Designing a nanobody against the pyocin activator protein PrtN

The target was the phage-related pyocin activator protein PrtN from Neisseriales.

Target sequence: MSRTAFLLMAQYEKPLIPLESAAADFLGISARLAKERAAAGTLPFPTMRLADSQKAPRLVHVDDLAKWIDETREDARKQWERSQV

Starting nanobody, numbered sequentially along the chain: QVQLQESGGGLVQAGGSLRLSCAASGRTDLINITGWFRQAPGKEREFVATIYWLNGITYYTDSVKGRFTISRDNAKNTVYLQMNSLKPDDTAVYYCAAAIGYIRYATSASLYDYWGQGTQVTVSS

Folding the sequences together gives this model.
């Protein structure tokens, strides 16, 4: 478990985060668009349901969310470094 | 479901500037990534620059770093490529491309789902 995943779990108090929450907190997109992108496989992290039902919530594991956060942080740092004198 | 239209190409003297535009229409809410590629005669299509729509992160091929800037106008669903300090080696047909999938380091043309028709940029010495 990465340091970011540990901090996410401390914030959310669980290892699995509802997609709607992750989308609002990290992507700034609507729940409807988040569900559409999850179904199409076009989100920056995988999602899952724990039950075989269309009514089961889509969830994001903190390790997967953390991986995307850490990769984004690395890319943002490289971009910031290129802008420094 | 996504249509792309490039504009802004033309003839310019070395050292000059051009701004290319890529206007997106259709299901633009699904776009994650827009990139610019270019193809000179007899050469393979080459990655130039890319921008991620969700977080604004950009990537550039080495030969254009510091001279080209990719940017996005969210209100108009338009991506721009500002090309400064142009060189004859920049002469090519420039293509706008978009992807709905999320791919880190989307620098390969095969990763893009939608393409524009291209706009000619010619840099004279």
């Amino acid at each position: 478990m990465s340091r970011t995943a540990f901090l996410l779990m401390a914030q959310y108090e669980k290892p699995l985060i509802p997609l709607e929450s992750a989308a609002a907190d990290f992507l700034g997109i609507s729940a409807r668009l988040a569900k559409e992108r999850a179904a199409a496989g076009t989100l920056p992290f995988p999602t899952m349901r724990l039950a075989d039902s269309q009514k089961a919530p889509r969830l994001v594991h903190v390790d997967d969310l953390a991986k995307w956060i850490d990769e984004t942080r690395e890319d943002a740092r490289k971009q910031w470094e290129r802008s420094q004198v | 479901q996504v249509q792309l239209q490039e504009s802004g190409g033309g003839l310019v003297q070395a050292g000059g500037s051009l701004r290319l535009s890529c206007a997106a229409s259709g299901r633009t809410d699904l776009i994650n990534i827009t990139g610019w590629f270019r193809q000179a005669p007899g050469k393979e299509r080459e990655f130039v620059a890319t921008i991620y729509w969700l977080n604004g992160i950009t990537y550039y091929t080495d030969s254009v770093k510091g001279r080209f800037t990719i940017s996005r106008d969210n209100a108009k669903n338009t991506v721009y490529l500002q090309m400064n300090s142009l060189k004859p080696d920049d002469t090519a047909v420039y293509y706008c491309a978009a992807a709905i999938g999320y791919i880190r380091y989307a620098t390969s043309a095969s990763l893009y789902d939608y393409w524009g028709q291209g706009t000619q940029v010619t840099v004279s010495s």

All structures and binding effects were computed, not measured.

The first candidate carried Leu54→Phe in the binder's CDR2, where leucine rested against target Leu27. The calculation disfavored it. No reliable binding pose emerged, so the larger, stiffer ring may have fitted poorly in this version of the nanobody.

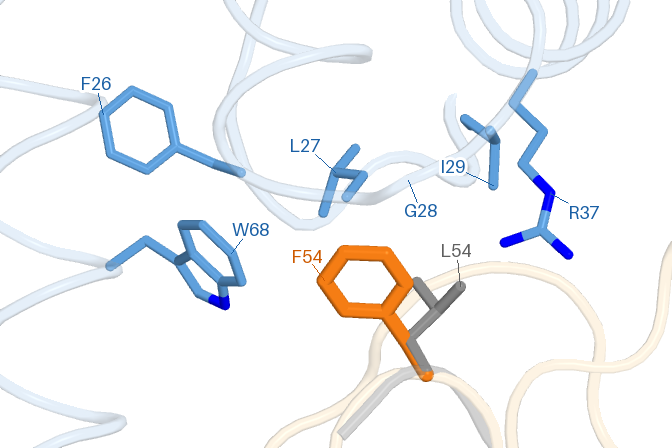
Leu54→Phe overlaid on the earlier pose near target Leu27 and Trp68, with the old side chain gray, the new one orange and target residues blue. Throughout, dashed lines are the polar contacts of just the one model drawn; some don't hold up in repeat predictions, and the text doesn't count them.

Next came Tyr59→Phe in CDR2 with Tyr102→Phe in CDR3. Tyr59 hydrogen-bonded to and lay against target Asp75, while Tyr102 packed against target Pro44 and Trp68. The modelled interaction got weaker, and the pose became uncertain. Phenylalanine keeps the ring but lacks the hydroxyl, so lost hydrogen bonding was a plausible cause, though either mutation could have been responsible.

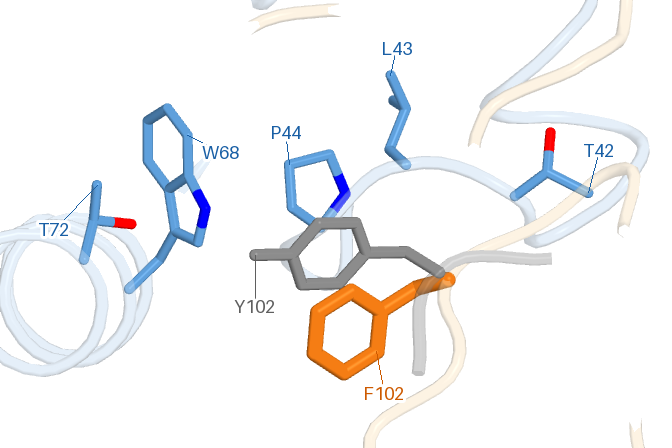
Tyr102→Phe overlaid on the earlier pose near target Pro44 and Trp68.

Ile31→Gln in CDR1 was paired with Tyr105→Gly in CDR3. The isoleucine only grazed target Arg37, whereas the tyrosine hydrogen-bonded to target Asp75. This pair was disfavored by the calculation and could not be placed with confidence. Glycine has no side chain to offer the aspartate and may also have loosened the loop, but its effect was not isolated.

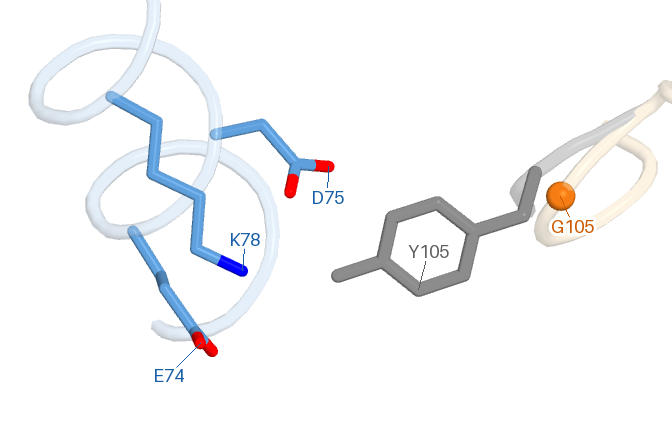
Tyr105→Gly overlaid on the earlier pose near target Asp75.

Arg104→Tyr replaced a CDR3 residue that lay against target Glu71 and formed salt bridges with target Glu71, Glu74 and Asp75. The result was a weaker modelled interaction with no dependable pose. Those acidic residues cluster on a helix, and neutral tyrosine probably could not substitute for a positive charge there.

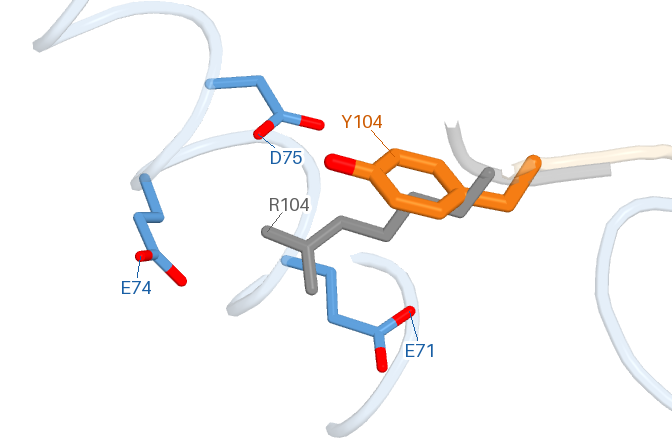
Arg104→Tyr overlaid on the earlier pose near target Glu71, Glu74 and Asp75.

Ile100→Leu moved the branch point of a CDR3 side chain that packed against Thr42, in a target loop. The calculation favored it, making this the best design so far. Leucine only brushed target Thr42, binder Leu30 lost a backbone hydrogen bond to target Arg37, and binder Ile57 left target Ala76. The contacts therefore did not explain the gain.

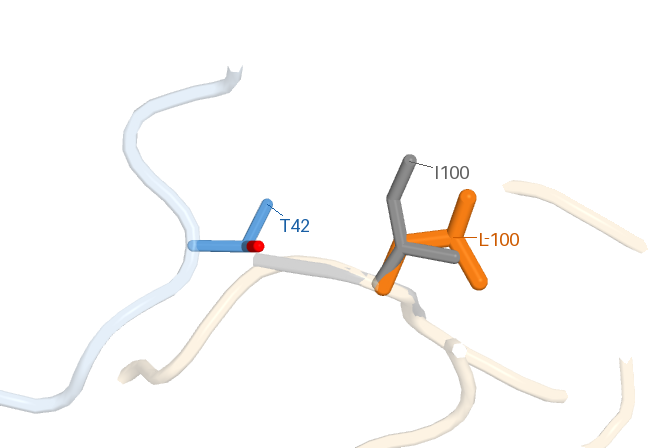
Ile100→Leu beside target Thr42.

On that design, the next candidate combined Leu54→Ile with Arg104→Thr. Leu54 touched target Leu27, and Arg104 formed salt bridges with target Glu71 and Asp75. The modelled interaction became much weaker, with no convincing pose. Short, neutral threonine cannot form salt bridges, which fitted the earlier tyrosine result, although the branching of isoleucine may also have mattered.

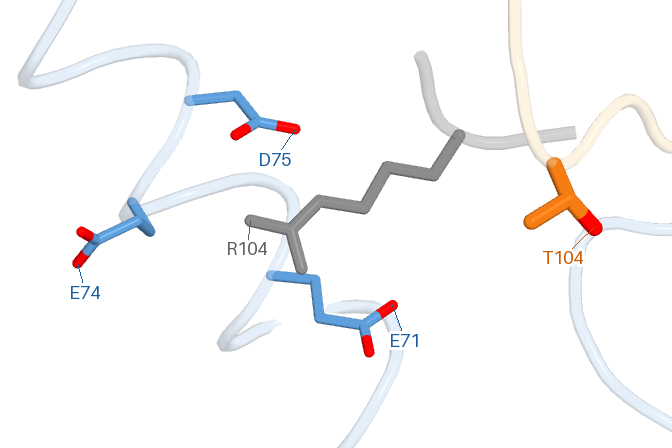
Arg104→Thr overlaid on the earlier pose near target Glu71, Glu74 and Asp75.

Tyr102→Ile and Tyr105→Lys exchanged the rings that met target Pro44 and Trp68 and target Asp75, respectively. The calculation strongly disfavored the combination and settled on no clear pose. Lysine might seem a natural partner for aspartate, but any benefit apparently fell short of what the tyrosines had supplied together.

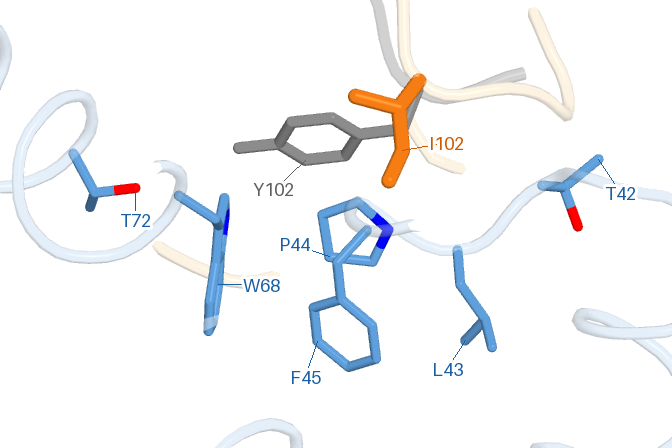
Tyr102→Ile overlaid on the earlier pose near target Pro44 and Trp68.

Gly101→Lys added a long, positive side chain in CDR3, where glycine had made only glancing contact with target Thr42. The modelled interaction got much stronger, and this became the best design so far. Lysine lightly touched target Ala40, Gly41 and Thr42. Elsewhere, binder Ile31 gained a backbone hydrogen bond to target Arg37, binder Asp29 approached the like-charged target Glu36, and binder Leu54 left target Leu27. These shifts hardly accounted for so large a gain; replacing flexible glycine may have steadied the loop.

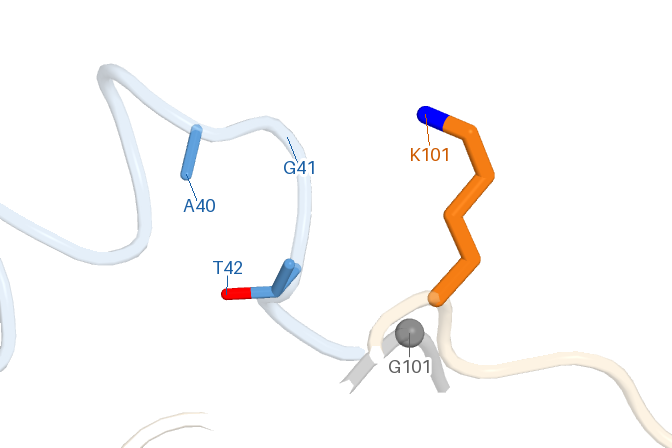
Gly101→Lys beside target Ala40, Gly41 and Thr42.

Arg104→Tyr was then tried on this design, in which the arginine bridged to target Glu71, Glu74 and Asp75. It was heavily disfavored by the calculation, leaving no trustworthy pose. The new lysine nearby evidently could not stand in for a charge placed at the acidic cluster.

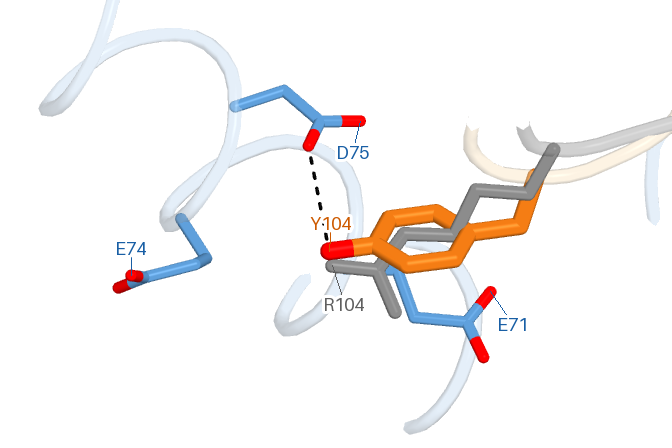
Arg104→Tyr overlaid on the earlier pose near target Glu71, Glu74 and Asp75.

Asn32→Ser in CDR1 came with Tyr52→Asp in CDR2. Asn32 hydrogen-bonded to target Arg37 and the backbone of target Thr42, while Tyr52 had no consistent target contact. The calculation favored the pair, which was carried into the best design so far. Serine kept the bond to Arg37, and Asp52 made no steady contact either. Binder Thr58 and Arg104 gained hydrogen bonds to target Arg82 and Thr72, respectively, and binder Tyr105 settled against target Asp75, while binder Asp29 and Ile31 lost their backbone bonds to target Arg37. A resettling of the interface may have helped, but neither mutation could be credited alone.

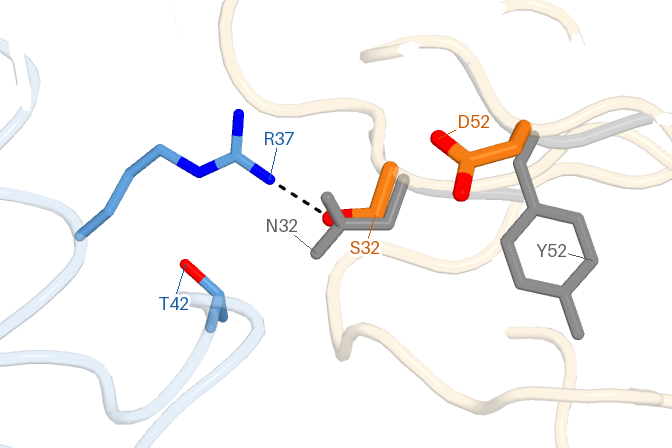
Asn32→Ser and Tyr52→Asp, with target Arg37 and Thr42.

Asp29→Val put a hydrophobic side chain where CDR1 leaned on target Leu33. A much weaker modelled interaction followed. Valine kept that packing and gained a backbone hydrogen bond to target Arg37. Its CDR1 neighbors also gained contacts, while binder Thr58 lost its bond to target Arg82. The size of the loss was hard to explain from these changes.

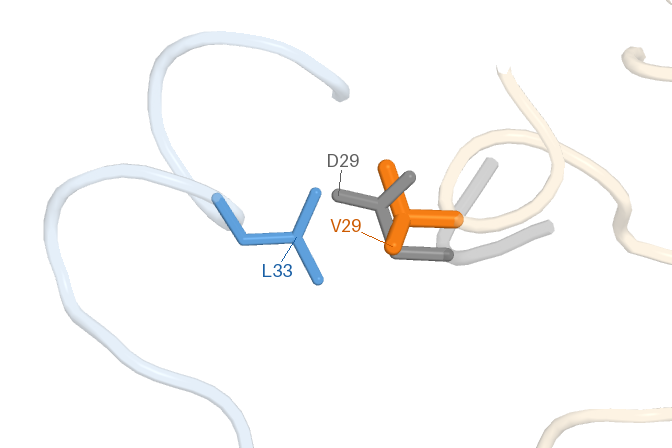
Asp29→Val beside target Leu33.

Another candidate joined Leu30→Gln in CDR1 to Thr58→Lys in CDR2. Leu30 skimmed target Leu33, Glu36 and Arg37, and Thr58 hydrogen-bonded to target Gln79 and Arg82 through both backbone and side chain. The calculation disfavored it. Glutamine bonded to target Glu36, but lysine kept only the backbone bond to Gln79, and binder Ile57 slipped off target Ala76. Trading a small hydroxyl for a positive charge near target Arg82 may have outweighed the new bond.

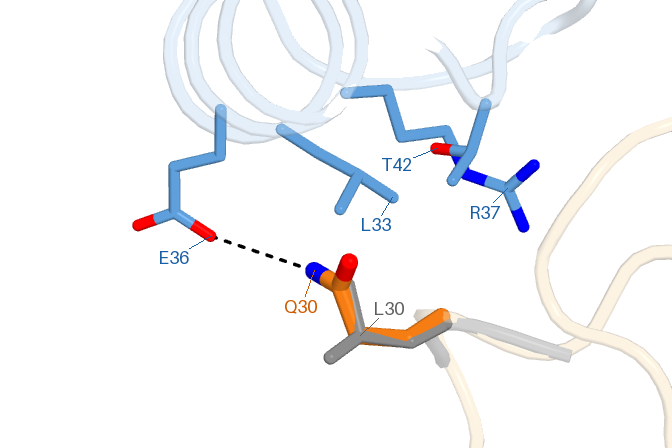
Leu30→Gln near target Leu33, Glu36 and Arg37.

Asp29→Trp set a large ring in place of the aspartate resting on target Leu33. The modelled interaction weakened sharply. Tryptophan packed against target Leu33 and Glu36 and hydrogen-bonded to Glu36 and, through its backbone, to target Arg37. However, binder Thr58 lost its side-chain bonds to target Gln79 and Arg82. As with valine, extra CDR1 contacts came with losses in CDR2, suggesting that aspartate helped shape the loop or orient the binder.

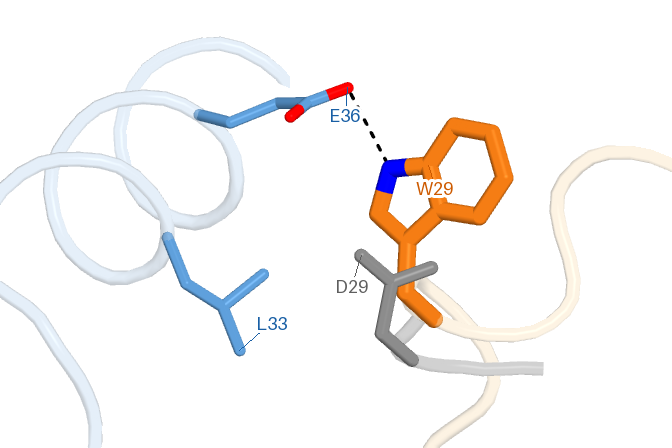
Asp29→Trp beside target Leu33 and Glu36.

Ile31→Thr was combined with Ile57→Leu in CDR2. Ile31 made slight contact with target Arg37, and Ile57 packed against target Asp75 and Ala76. This candidate was strongly disfavored by the calculation. Threonine made a backbone hydrogen bond to Arg37, and leucine extended the packing to target Gln79. Meanwhile, hydrogen bonds from binder Thr58 to target Arg82 and from binder Tyr102 to target Trp68 disappeared. Those losses may have contributed, but the mutations' effects could not be separated.

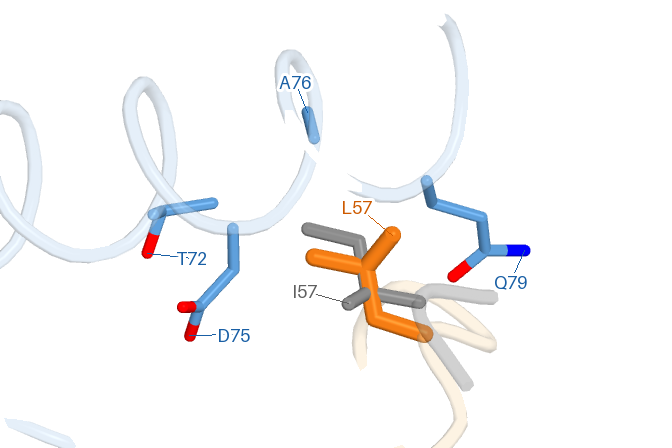
Ile57→Leu near target Asp75, Ala76 and Gln79.

Binder Ile33→Ala in CDR1 accompanied a return to Leu54→Phe. Ile33 had no lasting target contact, and Leu54 by then lay against target Pro44. The modelled interaction got stronger, giving a new best design so far. Alanine made no steady contact, but phenylalanine packed against target Leu27, Arg37 and Pro44, and binder Asp29 and Leu30 regained backbone bonds to Arg37. Because Leu54→Phe alone had been disfavored at the start, the ring's fit probably depended on context, perhaps room left by alanine or by earlier mutations.

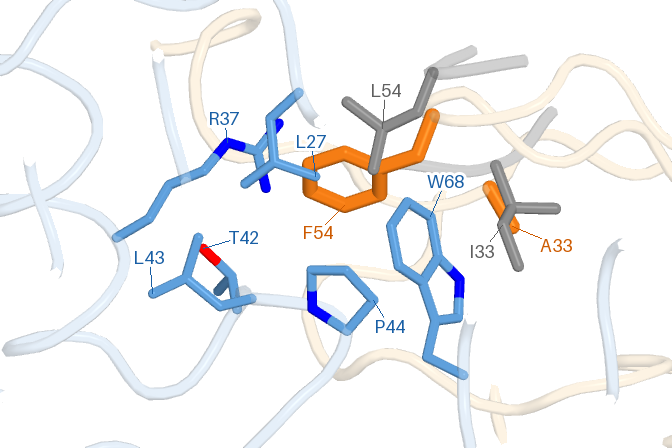
Leu54→Phe and Ile33→Ala, with target Leu27, Arg37 and Pro44.

From there, Phe54→Glu was tested with Ile57→Trp. Phe54 touched target Leu27, Arg37 and Pro44, and Ile57 touched target Asp75, Ala76 and Gln79. The calculation disfavored this by a wide margin and found no reliable pose. Glutamate may have put a charge into a largely hydrophobic patch, tryptophan may have crowded the helix, or both.

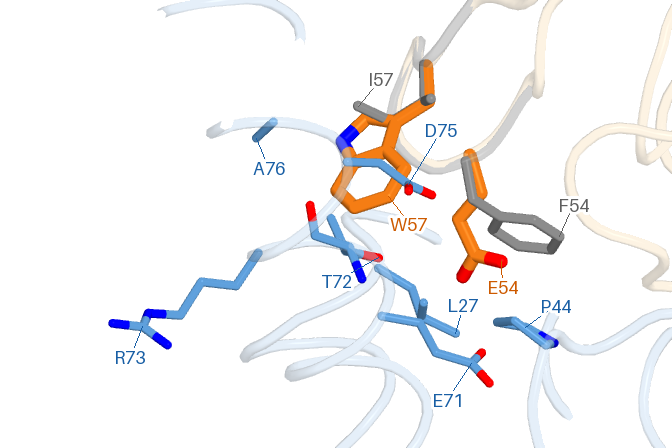
Phe54→Glu and Ile57→Trp overlaid on the earlier pose near target Leu27, Pro44, Asp75 and Ala76.

The best design overall carried Asn32→Ser, Ile33→Ala, Tyr52→Asp, Leu54→Phe, Ile100→Leu and Gly101→Lys. The calculation strongly favored it over the start and predicted its interface with confidence.

Final sequence: QVQLQESGGGLVQAGGSLRLSCAASGRTDLISATGWFRQAPGKEREFVATIDWFNGITYYTDSVKGRFTISRDNAKNTVYLQMNSLKPDDTAVYYCAAALKYIRYATSASLYDYWGQGTQVTVSS

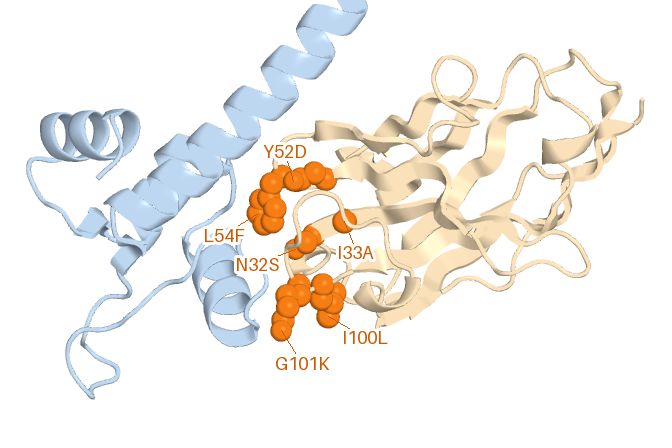
The final complex, with the target pale blue, the binder pale orange and side chains that differ from the start as orange spheres.

The predictions favored a binder with arginine at 104 facing target Glu71, Glu74 and Asp75, supported by tyrosine at 105 on Asp75 and tyrosine at 102 on target Leu43, Pro44 and Trp68. Leucine at 100 and lysine at 101 were each favored, although they touched the target only lightly when introduced. In CDR2, the preferred design had phenylalanine at 54 against target Leu27, Arg37 and Pro44, isoleucine at 57 along the helix, and threonine at 58 bonding to target Gln79. Its CDR1 held target Arg37 through the backbone and Ser32, and target Glu36 through binder Arg27.

The calculations argued against neutral residues at binder position 104 and hydrophobic ones at 29, despite the like charge near Asp29. Replacing the CDR3 tyrosines or Ile57, or adding charge at 54 or 58, was also disfavored, though only tested in pairs. Extra local contacts alone were a poor guide to what the predictions favored.